# DUF5625 family protein: nanobody variants

The target is a DUF5625 family protein from an unclassified *Methylobacterium*.

Target sequence: MKRRTLPIYIVLLGALACANAPTNAAEFDSKEVPFQAGIKSSQAEFILDVWNKARHSFYINLYFNAGSRDDPDRNKDRDRVRKIAGHGGYNIITKRRIDNGLTIPVRLTIVRLNGKDDELILDKVYDDPIGDGFTERYYAKLIVRYSLEPGIYKARIEALKDLPSLQTVPVQFDVHVAYDRS

Starting nanobody, numbered sequentially along the chain: QVQLQESGGGLVQAGDSLRLSCAASGRGFYIDGMGWFRQAPGKEREFVAASYYENEYADSVKGRFTISRNNAKNTVYLQMNSLKPEDTAVYYCVAVAYPLGGRYTPETAILYWGQGTQVTVSS

Predicted structure:
């Protein structure tokens, strides 16, 4: 018996463990593609090759100037982008709620590829992705964490709103996967 | 391991100013936020000021204290003006640190504390 509309959710409730390798250092699959997040109707996509059932975290990554740490122009740009990205949690020093920054609505579509008949897995609007983490190069907003069964997928993102302040920020559409070992 | 070194404490009179400094050192860490707490004898440690996502202050010090940072040197400063006897305390530096590499989130943050510097304000 096959369900075409929401089969992944039903299967996942009865489903596969995502642990398979014996190392404590999680293997990370990461894909990034440029994405004009502040230009309405702009799209970006990538292909995912899922080896084992795993939780995939989908992000938009907001990049700032890559100059040296003591460059005032880098620090100014970093502070600007940090404020745009915001955070969905609490300041660990003050315990106060952090502002979530700019609302960046996106549509995320995930399709399982099988050669002839693609299966729609997810098609959803995310009105307000939540600031969630950073690196030395970017601040991230989390769109969703979603578990995928083994297979080949196409993930596509679409910008839903013109956002002038974001149009000057380099953005990547990203997925981050940790394959745990047990 | 991050180490914090405070300086600038001392004995002053009410109305005077002091400037505290705290430098963070250590390899393999990224320092994201820094701040100050204080503890008077017989009292619980209380928040004073932080420079993290934005500059934030305890109500008792707003308008008198100013926090600033030099991010290139991982150093935070606390300019304390119009000091009162109630400001007498040991002042502790705090830093939010992340092990280098990967992704930095609040769940991976580590709080490091300095040894403290005494500030005494006489009337």
């Amino acid at each position: 018996m096959k369900r075409r509309t929401l089969p992944i959710y039903i299967v996942l409730l009865g489903a596969l463990a995502c642990a398979n390798a014996p190392t404590n250092a999680a293997e990370f699959d990461s894909k990034e593609v440029p994405f004009q997040a502040g230009i309405k109707s702009s799209q970006a996509e990538f292909i995912l090759d899922v080896w084992n059932k795993a939780r995939h975290s989908f992000y938009i990554n907001l990049y700032f100037n890559a100059g040296s740490r003591d460059d005032p122009d880098r620090n100014k740009d970093r502070d600007r982008v940090r404020k745009i990205a915001g955070h969905g949690g609490y300041n660990i020093i003050t315990k106060r709620r952090i502002d979530n920054g700019l609302t960046i609505p996106v549509r995320l579509t995930i399709v399982r590829l099988n050669g002839k008949d693609d299966e729609l897995i997810l098609d959803k609007v995310y009105d307000d992705p939540i600031g969630d983490g950073f690196t030395e190069r970017y601040y991230a907003k989390l769109i969703v964490r979603y578990s995928l069964e083994p297979g080949i997928y196409k993930a596509r993102i679409e910008a839903l709103k013109d956002l002038p302040s974001l149009q000057t920020v380099p953005v990547q559409f990203d997925v981050h996967v940790a394959y745990d070992r047990s | 391991q991050v180490q914090l070194q405070e300086s600038g404490g001392g004995l002053v009179q009410a109305g005077d100013s002091l400037r505290l400094s705290c430098a963070a050192s250590g390899r393999g860490f990224y320092i994201d936020g820094m701040g100050w707490f204080r503890q008077a004898p017989g009292k619980e440690r209380e928040f004073v000021a932080a420079s993290y996502y934005e500059n934030e202050y305890a109500d008792s010090v707003k308008g008198r204290f100013t926090i600033s940072r030099n991010n290139a040197k991982n150093t935070v400063y606390l300019q304390m003006n119009s000091l009162k006897p109630e400001d007498t305390a040991v002042y502790y530096c705090v830093a939010v640190a992340y092990p280098l590499g990967g992704r930095y989130t609040p769940e991976t943050a580590i709080l490091y504390w300095g040894q403290g510097t005494q500030v005494t304000v006489s009337s």

All structures here are computer models, and every verdict on whether a mutation strengthens, weakens or preserves binding is also computed, not measured.

## R103S

R103 sits in CDR3. In the starting design, which is the first current lead, its side chain packs against the target's Y59 and hydrogen-bonds to the backbone of D132. The mutation replaces this long, charged residue with a small, polar serine.

The binder bearing R103S is predicted to underperform the current lead, which stays unchanged. The model does not settle on a reliable placement for the variant, so there are no new contacts to read. A likely reason is reach: serine is too short to cover the surface that arginine covers.

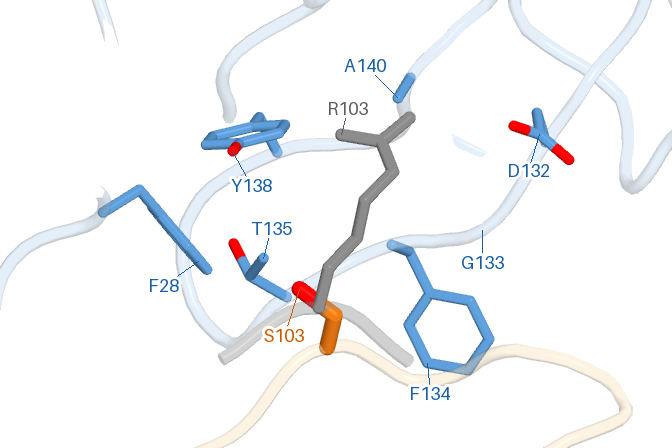
Close-up of R103S near target residues D132, G133 and F134, with the old side chain in gray, the new one in orange and the target's residues in blue. Only one of the repeated predictions is pictured each time, with dashes for its possible hydrogen bonds; the discussion ignores those that don't recur across predictions.

## Y52I, R103K and Y104D

This variant changes one CDR2 residue and two neighbors in CDR3. Y52 packs on the target's N91, and its backbone hydrogen-bonds to R82. R103 makes the Y59 and D132 contacts described above. Y104 pairs backbone to backbone with F134 and packs on F134 and E136. The replacements are a greasy isoleucine, a lysine that keeps the positive charge, and a negatively charged aspartate.

Together, the three mutations are predicted to leave the binder much less sticky toward the target. The lead does not change. The modelled interface is too uncertain to show what replaces the old contacts. One plausible contributor is Y104D, which puts a negative charge close to the target's own negative E136, but the variant cannot separate the three effects.

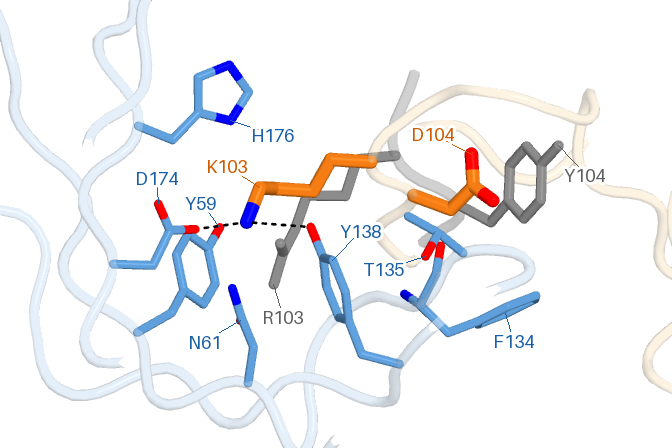
Close-up of R103K and Y104D near target residues Y59, F134 and Y138.

## Y98I

Y98, in CDR3, packs its aromatic ring on the target's F134. Isoleucine is still hydrophobic, but it is smaller and has no ring.

The Y98I change is predicted to hurt binding, and the current lead is kept. No trustworthy pose comes out for the variant, so its own contacts remain unknown. The result would fit a preference for an aromatic partner against F134, which isoleucine cannot provide.

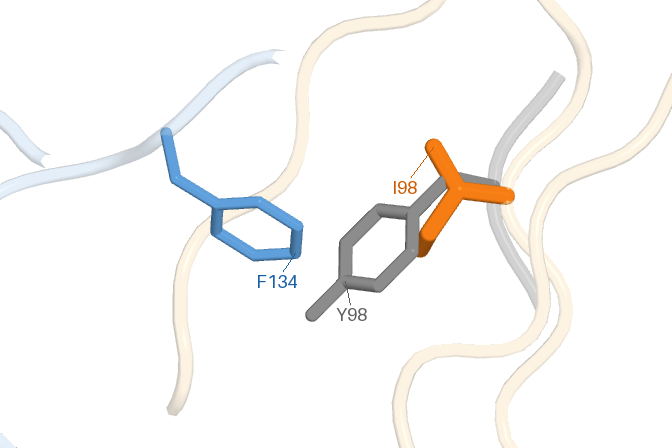
Close-up of Y98I beside target residue F134, with the variant laid onto the earlier design's pose.

## G33S, L100G and R103A

G33, in CDR1, only grazes the target's I93. L100, in CDR3, lies at the edge of R69 and E136 without firm contact. R103 again brings its packing on Y59 and its hydrogen bond to the D132 backbone. The mutations add a small hydroxyl at 33 and strip away most or all of the side chain at 100 and 103.

Summed up in a word, the predicted effect of this trio is "worse", and by a large margin. Nothing is carried forward. The model gives no dependable contacts for the new residues. Alanine at 103 can neither span arginine's reach nor make its side-chain hydrogen bond, which may account for part of the loss; the shares of G33S and L100G stay unresolved.

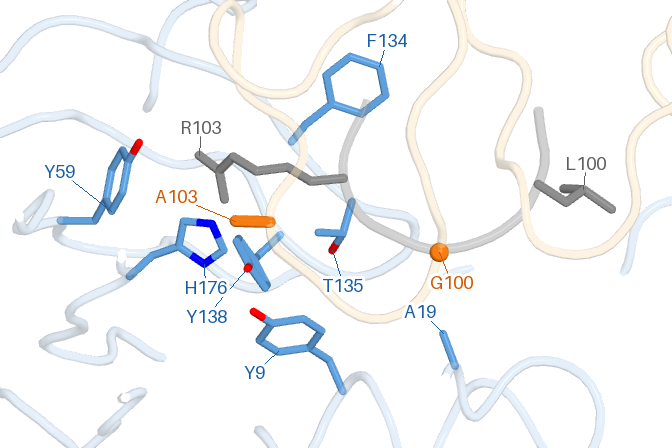
Close-up of L100G and R103A near target residues Y59, F134 and Y138.

## A50M

A50 is a small CDR2 residue that packs on the target's I93. Methionine is also hydrophobic, but much longer and bulkier.

The binder bearing A50M is expected to underperform the current lead, so alanine stays. The variant's interface cannot be placed with confidence. Since both residues are greasy, size is the more likely problem: methionine may be too large for the space beside I93.

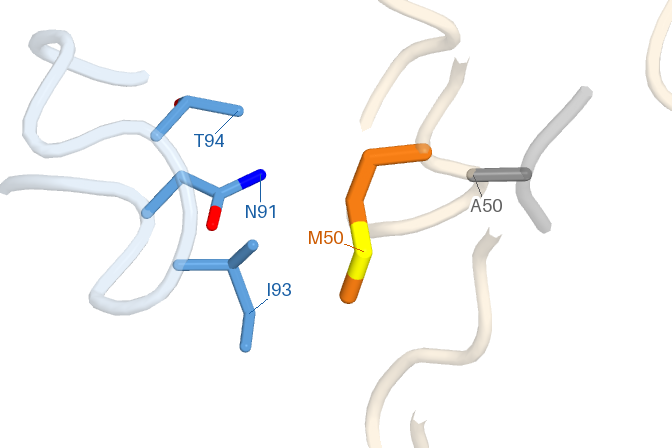
Close-up of A50M near target residues N91, I93 and T94.

## Y52E

This mutation returns to CDR2 position 52, now on its own. Y52 packs on the target's N91, while its backbone hydrogen-bonds to R82. Glutamate swaps the aromatic ring for a flexible, negatively charged side chain.

Y52E is predicted to make the binder stickier toward the target, and it is carried forward in the new current lead. The E52 side chain hydrogen-bonds to the backbone of I92, I93 and T94 and packs on N91, I92 and I93. The backbone bond to R82 is absent from this model, as is the salt bridge between the binder's D32 and R82. The likely gain is that a polar side chain can satisfy the exposed backbone of this target loop, something isoleucine at 52 could not do.

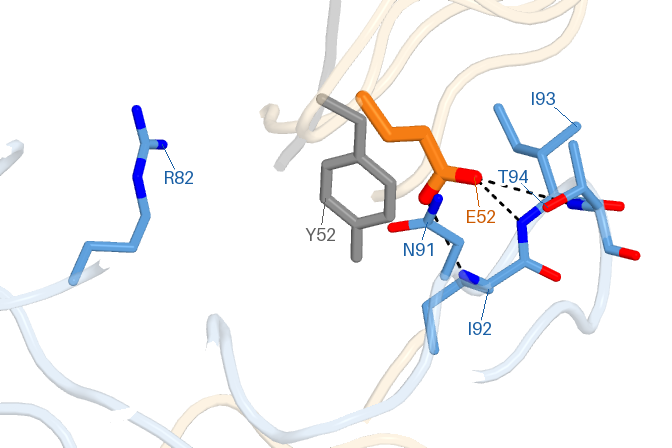
Close-up of Y52E near target residues R82, N91, I92, I93 and T94.

## Y30E, M34L and Y104F

In the current lead, Y30 in CDR1 packs on the target's R69, F134 and E136. M34, also in CDR1, makes only marginal contact with I93. Y104 in CDR3 pairs with F134 through its backbone and packs on F134 and T135. The mutations bring a negative charge at 30, a similar-sized hydrophobic residue at 34, and the loss of a hydroxyl at 104.

The combined change is predicted to hurt binding, and none of it is kept. Yet the modelled contacts look respectable: E30 forms salt bridges with R74 and R78, L34 sits much as M34 did, and F104 keeps its backbone pairing while also packing on E136. The binder's D32 regains its salt bridge with R82. These contacts do not explain the loss, and the mutations cannot be judged separately.

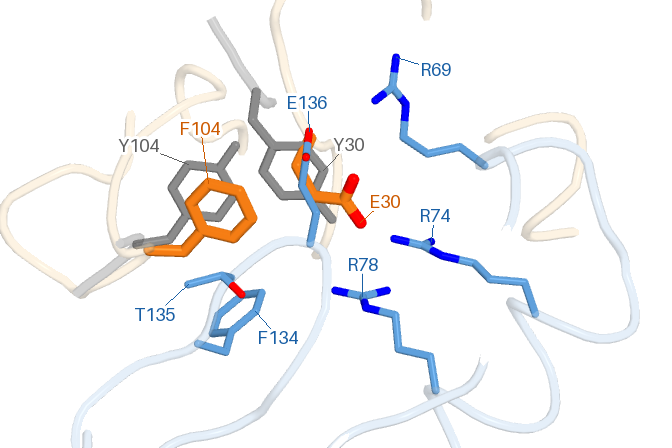
Close-up of Y30E and Y104F near target residues R74, R78, F134 and E136.

## Y98S

Position 98 in CDR3 comes up again, with its tyrosine still packing on the target's F134. Serine keeps a hydroxyl but loses the ring and nearly all of the bulk.

In a word, Y98S is predicted to be worse, and strongly so. The lead keeps its tyrosine. The model offers no firm position for the new residue. Serine probably leaves F134 largely uncovered, in line with the predicted loss for isoleucine, which is also non-aromatic.

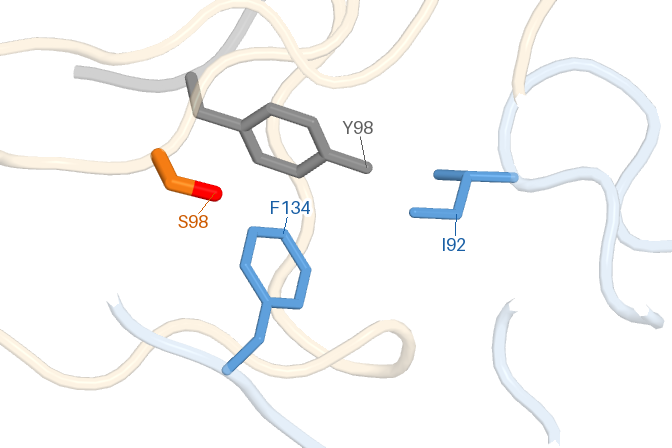
Close-up of Y98S near target residues I92 and F134.

## V94Y, V96I and A109Y

All three residues are in CDR3 and face the same greasy part of the target. V94 packs on I93, V96 on I92 and I93, and A109 on I92. Each mutation installs a larger side chain: modestly larger at 96, much larger at 94 and 109.

The binder bearing all three is predicted to underperform the current lead by a wide margin, so the original residues remain. The new side chains have no reliable modelled placement. Crowding against I92 and I93 is a reasonable suspicion, though the variant does not reveal which substitution matters most.

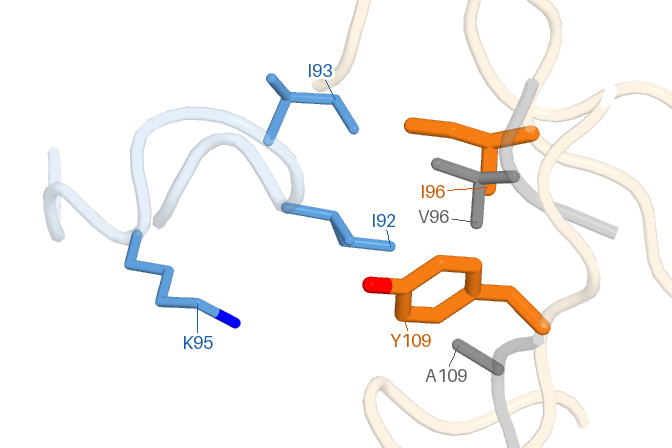
Close-up of V96I and A109Y near target residues I92, I93 and K95.

## Y30P, Y53E and V96E

Y30 in CDR1 packs on the target's R69, F134 and E136. Y53 in CDR2 packs on R82 and I98, and its side chain hydrogen-bonds to the backbone of R82. V96 in CDR3 packs on I92 and I93. The mutations introduce a rigid proline at 30 and negatively charged glutamates at 53 and 96.

This combination is predicted to render the binder far less sticky toward the target, and the lead stands. No new contacts can be read with confidence. V96E is a natural suspect, because it would place a charge against two hydrophobic isoleucines, but the other mutations could contribute too.

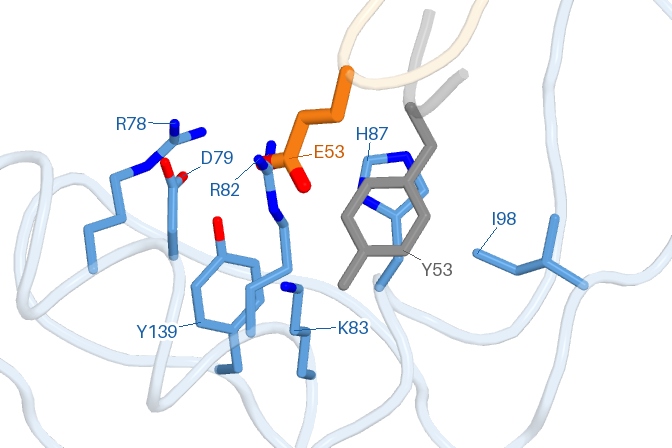
Close-up of Y53E near target residues R82, H87 and I98, with the variant laid onto the earlier design's pose.

## Y53E

Here the CDR2 mutation from the previous variant stands alone. Y53 starts from the same contacts: packing on the target's R82 and I98, and a side-chain hydrogen bond to the R82 backbone.

The Y53E change is predicted to be neutral for binding, and the current lead retains tyrosine. E53 still packs on R82 and I98, and its backbone now hydrogen-bonds to R82. The preserved packing probably explains the tolerance. On its own, then, Y53E does not account for the large loss predicted for the previous combination.

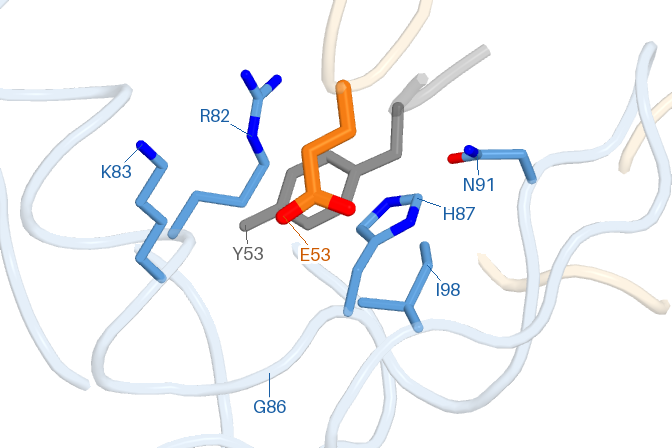
Close-up of Y53E near target residues R82, H87, N91 and I98.

## G33F

G33 in CDR1 has no side chain and makes only fleeting contact with the target's I93. Phenylalanine adds a large aromatic ring at this spot.

In a word, G33F is expected to be worse, so glycine is kept. F33 does pack on I93, and the binder's Y53 picks up packing on D79. In exchange, A50 no longer packs on I93, and E52 loses its side-chain hydrogen bonds to the backbone of I92 and I93. The added bulk probably displaces neighbors that were already using this surface well.

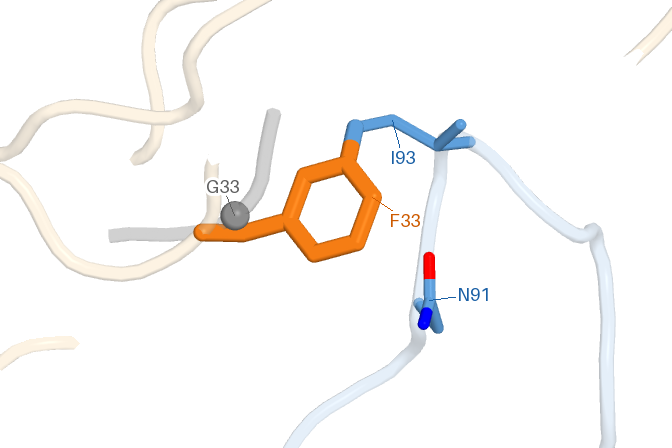
Close-up of G33F near target residues N91 and I93.

## R103Y

Position 103 in CDR3 still holds arginine, packing on the target's Y59 and hydrogen-bonding to the D132 backbone. Tyrosine removes the positive charge and offers an aromatic ring with a hydroxyl.

The binder bearing R103Y is predicted to outperform the current lead, and the mutation is carried forward alongside Y52E. Y103 packs on D132, G133, F134 and A140, and its side chain hydrogen-bonds to D132 and to the backbone of G133. The binder's Y104 also packs on E136, while Y30 and I31 lose their contacts with R69. Tyrosine seems to suit this site by combining broad packing with polar contact.

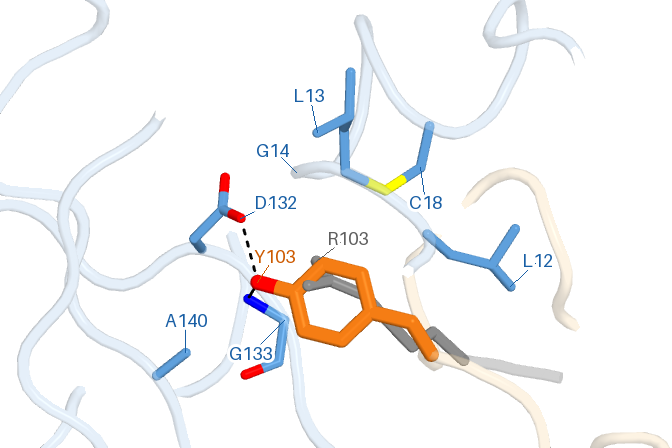
Close-up of R103Y near target residues D132, G133 and A140.

## L111Y

L111, toward the end of CDR3, packs on the target's I92. Tyrosine is larger and more polar.

L111Y is predicted to leave the binder much less sticky toward the target, and leucine stays in the lead. The whole pose shifts. Y111 hydrogen-bonds through its side chain to the I92 backbone and packs on K95, but E52 loses its packing on N91 and A109 its packing on I92. A new hydrogen bond apparently does not repay the disruption caused by a bulkier residue here.

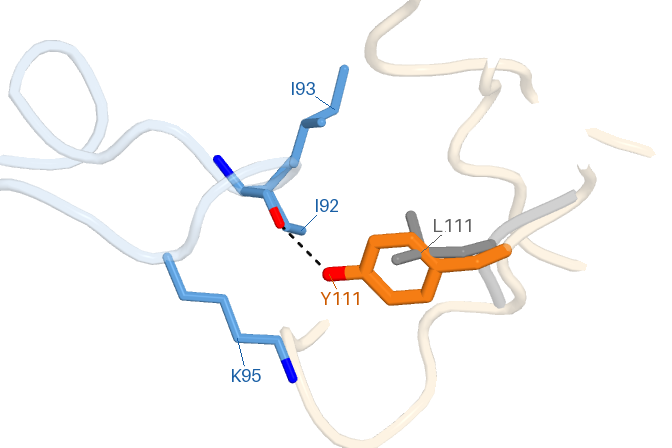
Close-up of L111Y near target residues I92, I93 and K95, with the old binder laid onto the new pose.

## V96W

V96 in CDR3 packs on the target's I92 and I93. Tryptophan keeps the hydrophobic character but is far larger.

The V96W change is predicted to hurt binding badly, and valine is retained. The variant has no well-determined interface. Because tryptophan is itself hydrophobic, the likeliest difficulty is its size next to the two isoleucines.

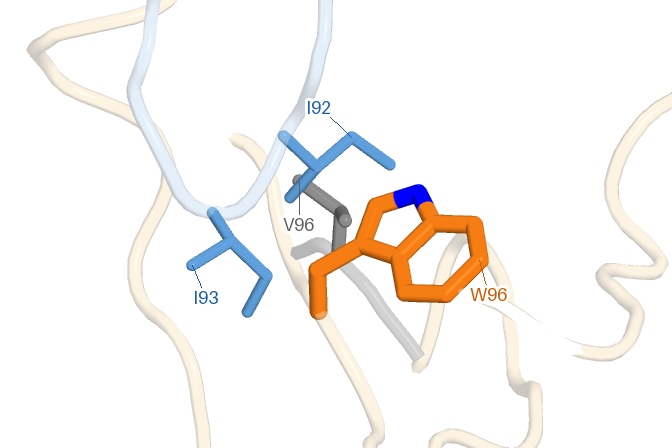
Close-up of V96W near target residues I92 and I93.

## Y53F, Y103F and Y104F

This variant removes the hydroxyl from three tyrosines. Y53 in CDR2 packs on the target's R82 and I98, with a backbone hydrogen bond to N91. Y103 in CDR3 packs on D132, G133, F134 and A140 and hydrogen-bonds through its side chain to D132 and the G133 backbone. Y104 pairs with F134 through its backbone, packs on F134, T135 and E136, and hydrogen-bonds to E136.

In a word, the trio is predicted to be much worse, and all three tyrosines stay. The pose shifts. F103 finds extensive packing, including on F28, Y59 and Y138, and F104 keeps its backbone pairing, but the side-chain hydrogen bonds at both positions are gone. E52 also loses its packing on I92 and I93. Losing the hydroxyls probably matters, though which one matters most cannot be told.

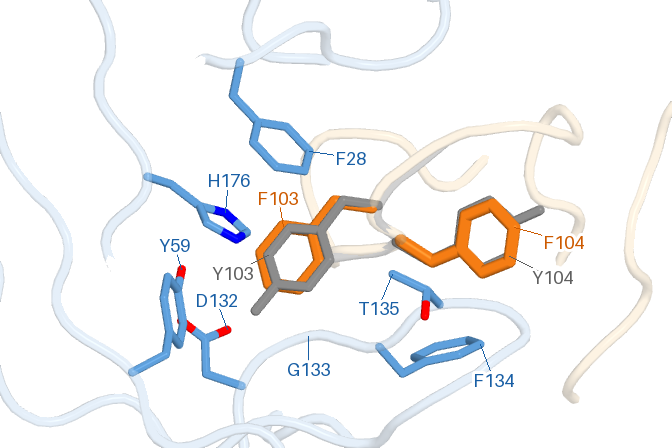
Close-up of Y103F and Y104F near target residues Y59, D132, F134 and Y138, with the old binder laid onto the new pose.

## F29Y, N55D and L100R

F29 in CDR1 and N55 in CDR2 have no steady contact with the target. L100 in CDR3 only skims E136. The mutations add a hydroxyl at 29, a negative charge at 55 and a long, positively charged side chain at 100.

The binder bearing these three mutations is predicted to outperform the current lead, and all three are carried forward. R100 forms a salt bridge with E136, while Y29 and D55 still lack steady target contacts. The pairing of opposite charges at 100 is the visible candidate for the gain, but the variant does not isolate it.

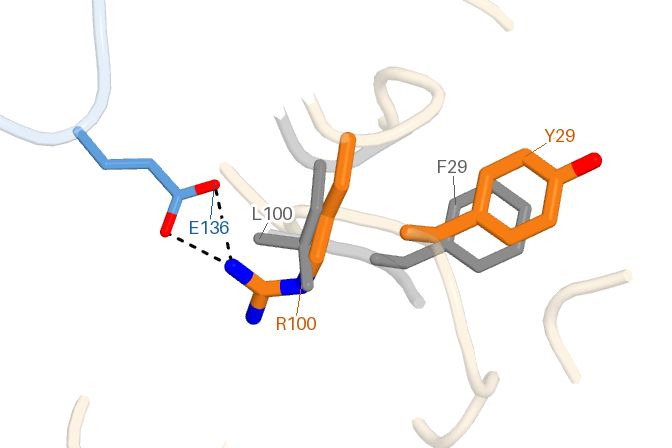
Close-up of F29Y and L100R near target residue E136.

## The final design

The last variant is the overall best. It carries Y52E, R103Y, F29Y, N55D and L100R, and is predicted to bind far better than the starting nanobody.

Final nanobody sequence: QVQLQESGGGLVQAGDSLRLSCAASGRGYYIDGMGWFRQAPGKEREFVAASEYEDEYADSVKGRFTISRNNAKNTVYLQMNSLKPEDTAVYYCVAVAYPRGGYYTPETAILYWGQGTQVTVSS

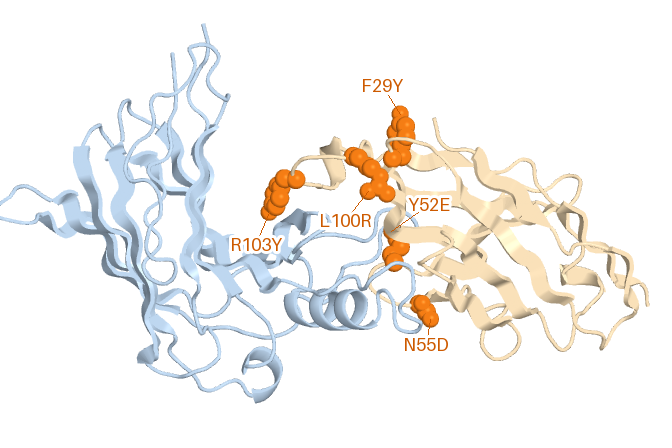
The whole final complex, with the target in pale blue, the binder in pale orange, and the changed side chains F29Y, Y52E, N55D, L100R and R103Y as orange spheres.

## What this target wants from a binder

The predictions favor compact hydrophobic residues against the target's I92 and I93. In the final model, A50, V94, V96, A109 and L111 fill this role. Methionine at 50, tryptophan at 96 and tyrosine at 111 each lose ground alone, as does phenylalanine at the neighboring G33. Large residues at 94 and 109 are also suspect, but were tried only together. A charge at 96 looks risky, with the same caveat.

The same target loop also favors a polar partner for its backbone. Glutamate at 52 fills that role, with side-chain hydrogen bonds to I92, I93 and T94.

Around F134, the predictions favor an aromatic residue at 98; isoleucine and serine both fall short. At 103, tyrosine is preferred over arginine, and arginine over serine. Its ring packs broadly while its side chain hydrogen-bonds near D132 and G133. Keeping the hydroxyls at 103 and 104 seems prudent, although their removal was never tested singly.

Charge should complement the target. R100 opposite E136 is promising but unisolated, and aspartate at 104 is a doubtful choice near that same acid. D32 and E56 pair with target arginines in the final model, but neither was mutated, so their importance is untested. Position 53 is more forgiving, accepting glutamate without a predicted penalty.

The broader lesson is that a new contact is not automatically a gain. Phenylalanine at 33 and tyrosine at 111 both find partners, yet are predicted to weaken binding as neighboring contacts are lost.